# Antibody Fv variants against a tautomerase family protein

The target was a tautomerase family protein from an Acidobacteriota bacterium.

Target sequence: MPLVKLYLRKGKSPEYVRSVADAVHEALVAAANVPADDRFQIIQQLEDDRLIAHPTYGGVNRSRDLIMVEITLNSGRTVEIKKNLYAEIVSRMGRAADVRPDDVLISLVEVSKENWSFGGGRATYAG

Starting heavy chain (HC) and light chain (LC), each numbered sequentially: VH: QVQLVQSGAEVKKPGASVKVSCKAFGYTFTSSRIHWVRQAPGQGLEWVGNIRPADGKTNYAQKFQGRVTMTRDTSISTAYMELSRLRSDDTAVYYCARGVIETGSLDIWGQGTMVTVSS VL: DIQMTQSPSSVSASVGDRVTIACRASESILKYLNWYQQRPGKAPQLLIYAASNLQSGVPSRFSGSGSGTDFTLTINSLQPEDFATYYCQQGYRMTLTFGGGTKLEIK

Modelled complex:
Amino acid sequence: MPLVKLYLRKGKSPEYVRSVADAVHEALVAAANVPADDRFQIIQQLEDDRLIAHPTYGGVNRSRDLIMVEITLNSGRTVEIKKNLYAEIVSRMGRAADVRPDDVLISLVEVSKENWSFGGGRATYAG
Amino acid sequence: QVQLVQSGAEVKKPGASVKVSCKAFGYTFTSSRIHWVRQAPGQGLEWVGNIRPADGKTNYAQKFQGRVTMTRDTSISTAYMELSRLRSDDTAVYYCARGVIETGSLDIWGQGTMVTVSS
Amino acid sequence: DIQMTQSPSSVSASVGDRVTIACRASESILKYLNWYQQRPGKAPQLLIYAASNLQSGVPSRFSGSGSGTDFTLTINSLQPEDFATYYCQQGYRMTLTFGGGTKLEIK
């Protein structure tokens, strides 16, 4: 059950935001074995002084259209699966919303299964 | 029946501009990008750029940046490609084609428009 | 830009032969590789999309395979109508690129 956080600057249409959010979910389904109806997303459109990013860190040229993607998910996926996931996100955002590859910054936060509680104060995956 | 119908052949002198049209039939024009691809005589396919008809946003191949302008008129389901400062090596058949978002493929092609640039 | 290298540039074959055409991308494009057939004097037509899926109306003697950087188009039991030029194309980026083409000629 991945939890997705999307951070982008204000000024994008609802259709654009939906396309970007859909792209991330569809990439998780295609590359990370996530069930199609397993979708939890928080989307924030931020004023410029609330989303600060180095314009060239790591040799990547970022524009004002930068999207930061944070995904919290259970550990255990291989490096190859993660590489494919990054590639799927970028490809889908490009095709659906014209997002430049260099404007997609992705951070995975892997957690053990006992670090989830879906409700009721229970450790849902812990046996 | 889905199809793309292009304007007729053009003969131009070097330094002129040409504007080719591509009219869409049988599908929702604003739902898919229109791509432009050219083919010089005896040569391969070369992508020129695309346009998203819903909002007019464009992407151009670096080689054509600054010389190509792609536009559309949604009221008549028509896309346009204008290439300026023509030179003899712009002589080619220019195709429009419909893009498929899910695969990045070009599933419907226009019949092509021959543009000849000669002095 | 992602460079697409197609080989061979031409091939001579007879009706009934099996032909394989290769396409290589300069970086991984996952499965987003498309194949086109172009008969002389005609517009290209989509043949295979996303590496291995046949476009509607395409005969089953055509097949595609590969992922990442290396892809192949195979035509089993060539027919007279298959003598054409074939192009691969990456659809991974917003900016598309094509291979140089493979001309399939009658021997």
């Amino acid at each position: 059950m991945p939890l997705v956080k999307l951070y982008l600057r204000k000024g994008k249409s609802p259709e654009y935001v939906r396309s970007v959010a859909d792209a991330v979910h569809e990439a998780l389904v295609a590359a990370a074995n996530v069930p199609a109806d397993d979708r939890f997303q928080i989307i924030q459109q931020l004023e410029d002084d609330r989303l600060i990013a180095h314009p060239t860190y790591g040799g990547v040229n970022r524009s004002r259209d930068l999207i930061m993607v944070e995904i919290t998910l259970n550990s255990g996926r291989t490096v190859e699966i993660k590489k494919n996931l990054y590639a799927e996100i970028v490809s889908r955002m490009g095709r659906a919303a014209d997002v430049r590859p260099d404007d997609v910054l992705i951070s995975l936060v892997e957690v053990s299964k006992e670090n989830w509680s879906f409700g009721g104060g229970r450790a849902t995956y812990a046996g | 029946q889905v199809q793309l119908v292009q304007s007729g052949a053009e003969v131009k002198k070097p330094g002129a501009s040409v504007k080719v049209s591509c009219k869409a039939f049988g599908y929702t024009f604003t739902s898919s990008r229109i791509h432009w691809v050219r083919q010089a005589p005896g040569q391969g396919l070369e992508w020129v750029g695309n346009i998203r008809p819903a909002d007019g946003k464009t992407n151009y191949a670096q080689k054509f940046q600054g010389r190509v302008t792609m536009t559309r008129d949604t009221s008549i389901s028509t896309a346009y490609m204008e290439l300026s400062r023509l030179r003899s090596d712009d002589t080619a058949v220019y195709y429009c084609a419909r893009g498929v978002i899910e695969t990045g493929s070009l599933d419907i092609w226009g019949q092509g428009t021959m543009v000849t640039v000669s002095s | 830009d992602i460079q697409m290298t197609q080989s061979p540039s031409s091939v001579s074959a007879s009706v009934g032969d099996r032909v394989t055409i290769a396409c290589r991308a300069s970086e991984s494009i996952l499965k987003y590789l498309n194949w086109y057939q172009q008969r002389p004097g005609k517009a290209p037509q989509l043949l295979i999309y996303a590496a291995s899926n046949l476009q509607s109306g395409v005969p089953s003697r055509f097949s595609g395979s590969g992922s990442g950087t290396d892809f192949t188009l195979t035509i089993n039991s060539l027919q007279p109508e298959d003598f054409a030029t074939y192009y691969c194309q990456q659809g991974y980026r917003m900016t598309l690129t094509f291979g140089g083409g493979t001309k399939l000629e009658i021997k």

All structures and effects of edits came from a computer model's predictions of the interface, and none was measured.

## 1. LC Tyr92Phe

LC Tyr92Phe outperformed the starting design in silico and became the baseline. In CDR-L3, the tyrosine had hydrogen-bonded to the backbone of target Ala87. Phenylalanine gave up that bond but still lay against target Ala87 and Ser91, with its own backbone bonded to Ser91. The ring apparently mattered more than the hydroxyl, which can be costly to strip of water.

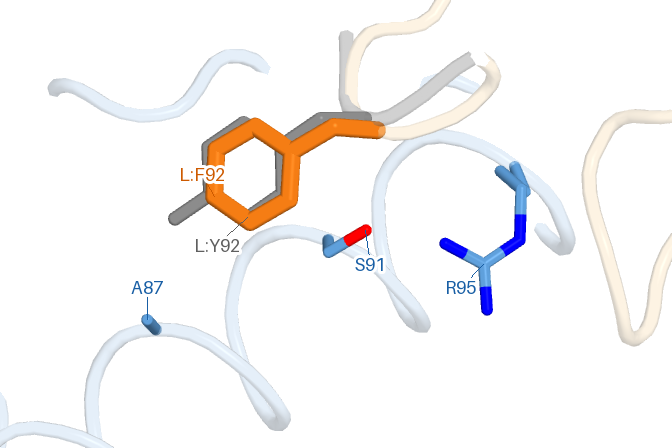
LC Tyr92Phe beside target Ala87, Ser91 and Arg95, with the old side chain gray, the new one orange and target residues blue. These views use one predicted model apiece and draw its polar contacts as dashes; the discussion ignores those that don't recur across predictions.

## 2. LC Arg93Lys

The predicted effect of LC Arg93Lys was negative, so arginine stayed. This CDR-L3 residue had rested against target Pro101, whereas lysine found no lasting contact. Arginine's flat guanidinium group probably covered the proline ring better. A new hydrogen bond from HC Arg33 to the backbone of target Gly94 evidently did not compensate.

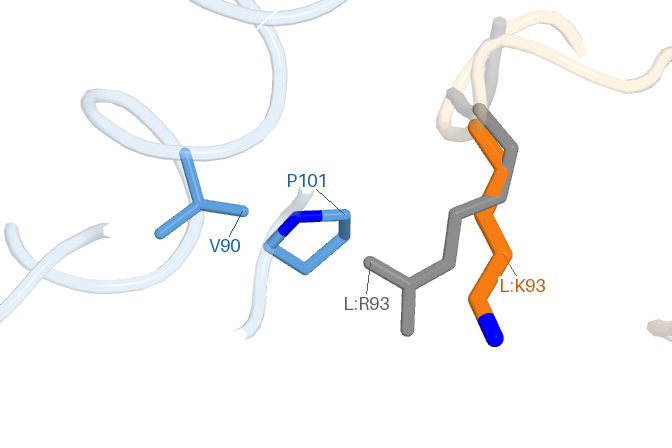
LC Arg93Lys with target Val90 and Pro101.

## 3. HC Arg52Tyr

HC Arg52Tyr underperformed the baseline by a wide margin in silico. The CDR-H2 arginine had formed a salt bridge with target Asp98 and a hydrogen bond to the backbone of target Ala96. The mutant could not be placed reliably, but removing a positive charge beside the aspartate was a likely cause.

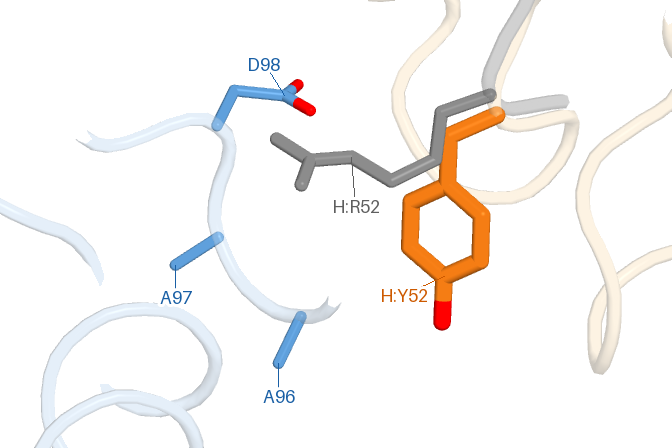
HC Arg52Tyr near target Ala96, Ala97 and Asp98.

## 4. LC Phe92Ser

LC Phe92Ser had a strongly negative predicted effect. Phenylalanine had covered Ala87 and Ser91, a turn apart on a target helix, and the serine mutant yielded no trustworthy arrangement of the complex. A small polar side chain probably could not replace the ring's broad surface.

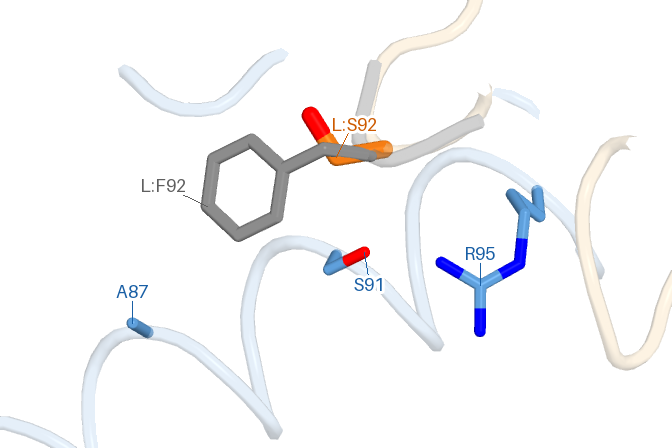
LC Phe92Ser alongside target Ala87, Ser91 and Arg95.

## 5. HC Glu102Asp

HC Glu102Asp was essentially neutral in silico and was not kept. In CDR-H3, glutamate had hydrogen-bonded to target Arg95 through its backbone, while aspartate only grazed that residue. With the charge preserved, the shorter side chain and reduced contact seemed to matter little.

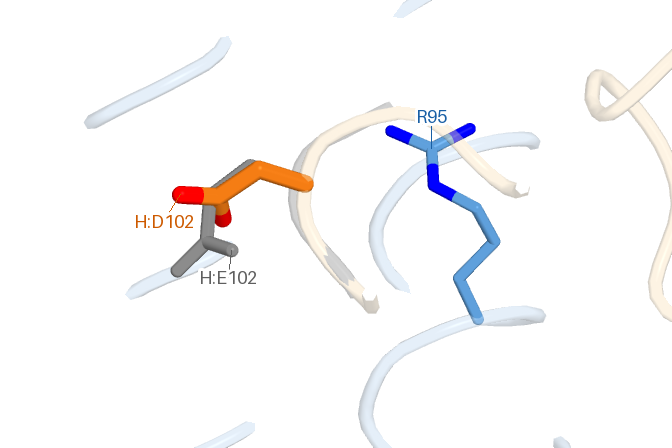
HC Glu102Asp next to target Arg95.

## 6. LC Leu30Asn

With LC Leu30Asn, the design fell far below the baseline in silico. The CDR-L1 leucine had nestled against target Asn84, Ala87 and Glu88, and the mutant's position on the target was uncertain. Asparagine is similar in size but polar, which suggested that this patch favored a nonpolar partner.

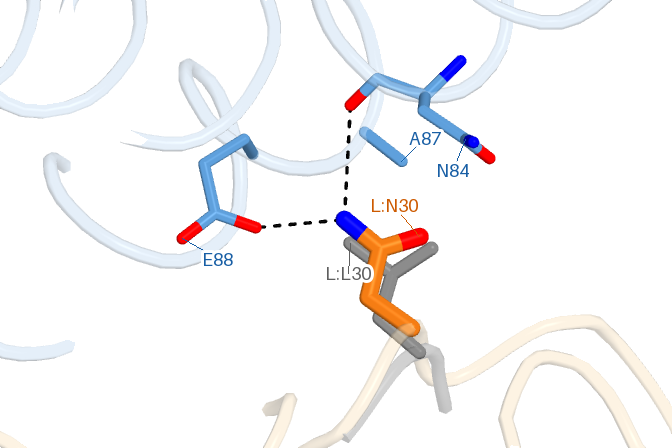
LC Leu30Asn with target Asn84, Ala87 and Glu88.

## 7. HC Ile101Val + LC Met94Lys

The predicted effect of HC Ile101Val + LC Met94Lys was positive, and both edits entered the baseline. In CDR-H3, valine preserved isoleucine's backbone hydrogen bond to target Arg95 and its packing against target Arg95 and Ala96. In CDR-L3, methionine had touched target Gly94, Asp98 and Val99. Lysine let go of Val99 and added a hydrogen bond to the backbone of Asp98.

Elsewhere, HC Arg33 lost its bond to the backbone of target Arg95, and LC Leu30 lost touch with target Asn84. Lysine's new bond may have helped, but neither edit was tried alone, so neither could take the credit.

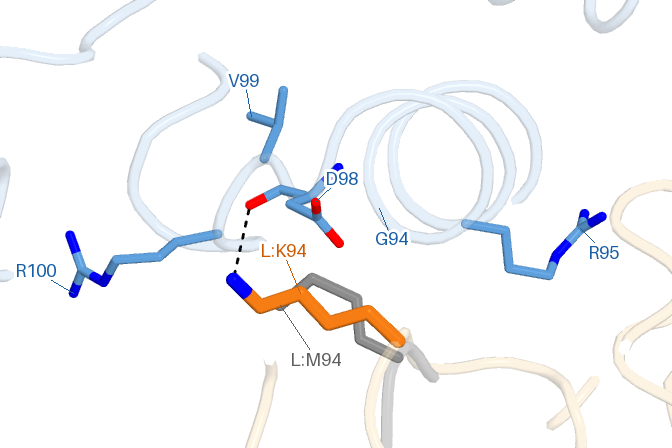
LC Met94Lys among target Gly94, Arg95, Asp98, Val99 and Arg100.

## 8. LC Lys94Phe

LC Lys94Phe performed about level with the baseline in silico, and lysine was retained. Phenylalanine still sat against target Gly94 and Asp98 but lacked the bond to the Asp98 backbone. Meanwhile, HC Arg33 gained hydrogen bonds to the backbones of target Gly94 and Arg95, possibly offsetting the loss. A positive charge at LC 94 therefore seemed dispensable.

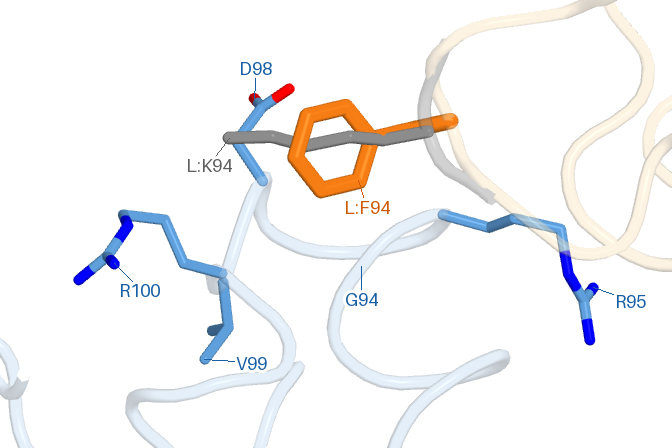
LC Lys94Phe beside target Gly94, Arg95, Asp98, Val99 and Arg100.

## 9. LC Phe92Arg

For LC Phe92Arg, the predicted effect was sharply negative. The edit removed the ring that had lain on target Ala87 and Ser91, and no dependable binding geometry emerged. Since both small serine and long, charged arginine fared poorly, size alone seemed unable to substitute for a nonpolar ring.

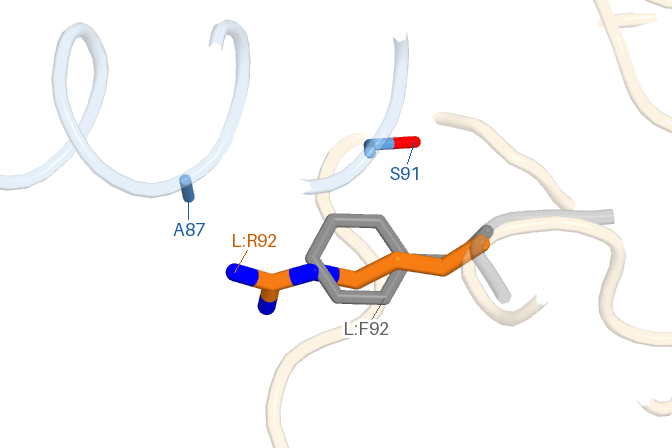
LC Phe92Arg overlaid on the earlier design's pose, with target Ala87 and Ser91.

## 10. HC Arg33Gln

HC Arg33Gln greatly underperformed in silico. The CDR-H1 arginine had made a salt bridge to target Asp98, and the mutant complex was too uncertain to interpret. Glutamine can donate hydrogen bonds but carries no charge, so the result pointed, as at HC 52, to a need for a cation near that aspartate.

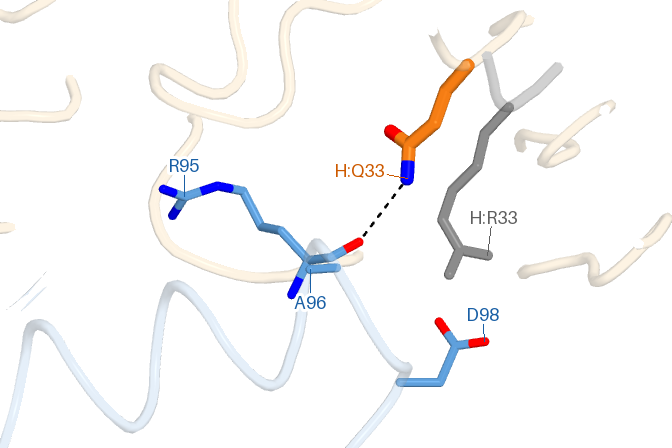
HC Arg33Gln near target Arg95, Ala96 and Asp98.

## 11. HC Lys57Asn + LC Leu30Ile

Together, HC Lys57Asn + LC Leu30Ile had a large negative predicted effect, and both were dropped. The CDR-H2 lysine had leaned on target Asp98, and the leucine on target Ala87 and Glu88. The mutant had no convincing placement. Lost charge near the aspartate, a poor fit of beta-branched isoleucine against the helix, or both could have been responsible.

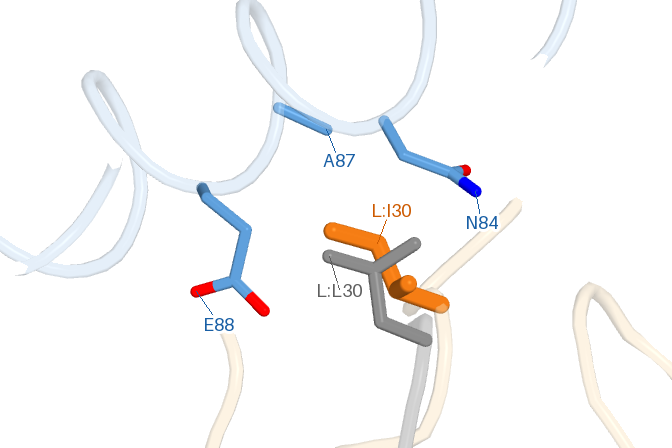
LC Leu30Ile alongside target Asn84, Ala87 and Glu88.

## 12. LC Leu30Met + LC Lys94Tyr

LC Leu30Met + LC Lys94Tyr underperformed in silico, leaving the baseline unchanged. Methionine kept leucine's contacts with target Ala87 and Glu88 and also reached Asn84. Tyrosine stayed against target Gly94 and Asp98 without lysine's bond to the Asp98 backbone.

Hydrogen bonding around target Arg95 also shifted: HC Glu102 and LC Tyr32 lost their bonds to it, while HC Arg33 gained one to its backbone. These losses may have hurt, though they could not be traced to either edit alone.

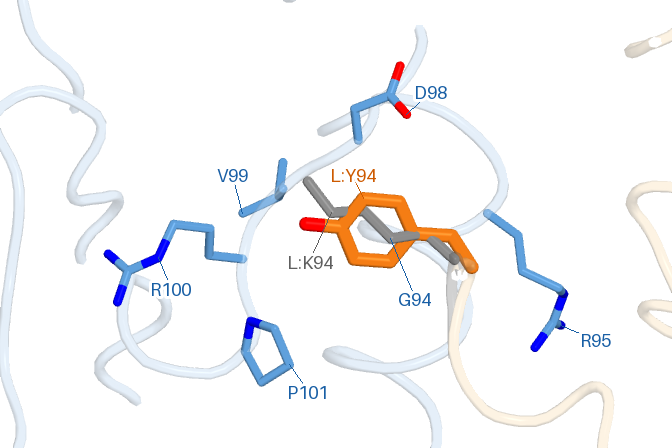
LC Lys94Tyr with target Gly94, Arg95 and Asp98 through Pro101.

## 13. HC Arg33Lys

HC Arg33Lys outperformed the baseline in silico and was carried forward. Lysine maintained the salt bridge to target Asp98 and added a hydrogen bond to the backbone of target Arg95, although HC Val101 no longer packed against Arg95. Unlike glutamine, lysine preserved the charge, and its compact tip may have reached both partners more easily than arginine's.

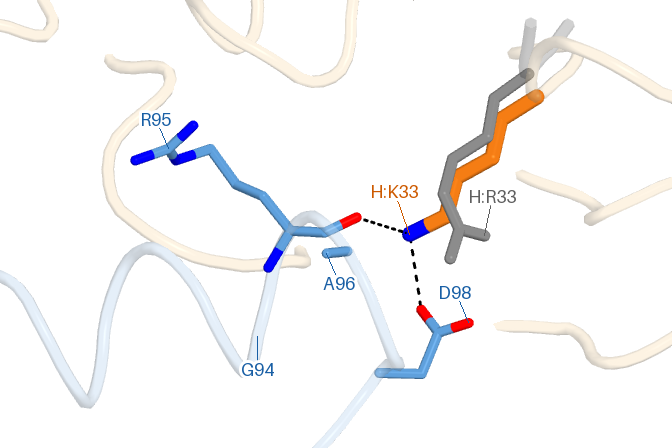
HC Arg33Lys among target Gly94, Arg95, Ala96 and Asp98.

## 14. LC Phe92Tyr

LC Phe92Tyr, a return to the starting residue, had a strongly negative predicted effect and was discarded. Phenylalanine had packed against target Ala87 and Ser91, whereas this mutant could not be positioned with confidence. The direction agreed with mutant 1, but the gap was larger. The intervening edits may have made the hydroxyl harder to accommodate, though the contacts did not show how.

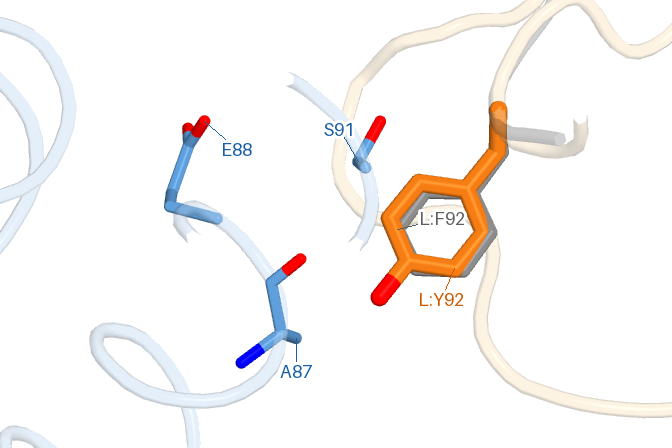
LC Phe92Tyr superimposed on the earlier design's pose, with target Ala87, Glu88 and Ser91.

## The design and its target

Mutant 13 was the best overall, carrying HC Arg33Lys + HC Ile101Val + LC Tyr92Phe + LC Met94Lys. It far outperformed the starting design in silico, and its interface was predicted with moderate confidence.

Final sequence: VH: QVQLVQSGAEVKKPGASVKVSCKAFGYTFTSSKIHWVRQAPGQGLEWVGNIRPADGKTNYAQKFQGRVTMTRDTSISTAYMELSRLRSDDTAVYYCARGVVETGSLDIWGQGTMVTVSS VL: DIQMTQSPSSVSASVGDRVTIACRASESILKYLNWYQQRPGKAPQLLIYAASNLQSGVPSRFSGSGSGTDFTLTINSLQPEDFATYYCQQGFRKTLTFGGGTKLEIK

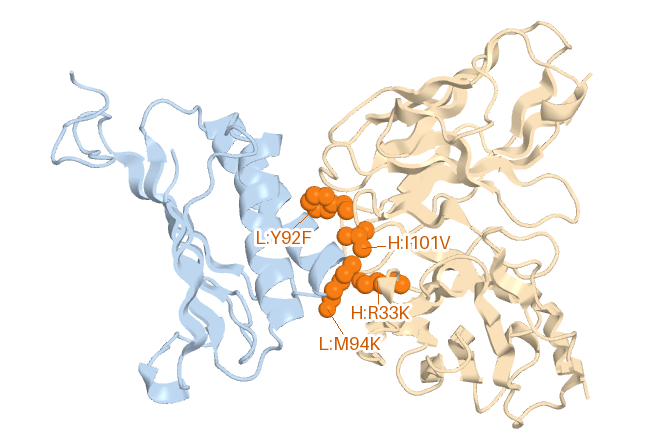
The whole final complex, with the target pale blue, the binder pale orange and side chains that differ from the start as orange spheres.

The predictions favored positive charge around Asp98 in the target's loop: lysine at HC 33 and arginine at HC 52, supported by a hydrogen bond from HC Asn59. Along the target helix, they favored nonpolar packing, with leucine at LC 30 and phenylalanine at LC 92. Arginine at LC 93 suited target Pro101 better than lysine did.

Target Arg95 was held by the backbones of HC Val101 and HC Glu102 and by the unedited LC Tyr32, which also hydrogen-bonded to target Glu88 and Arg92. There was some freedom at HC 102, which accepted either acidic residue, and at LC 94, which accepted lysine or phenylalanine.

The predictions argued against neutral replacements at HC 33 or HC 52, asparagine at LC 30, and serine, arginine or tyrosine at LC 92. Isoleucine and methionine at LC 30, asparagine at HC 57 and tyrosine at LC 94 appeared only in underperforming pairs, so their individual effects remained unresolved.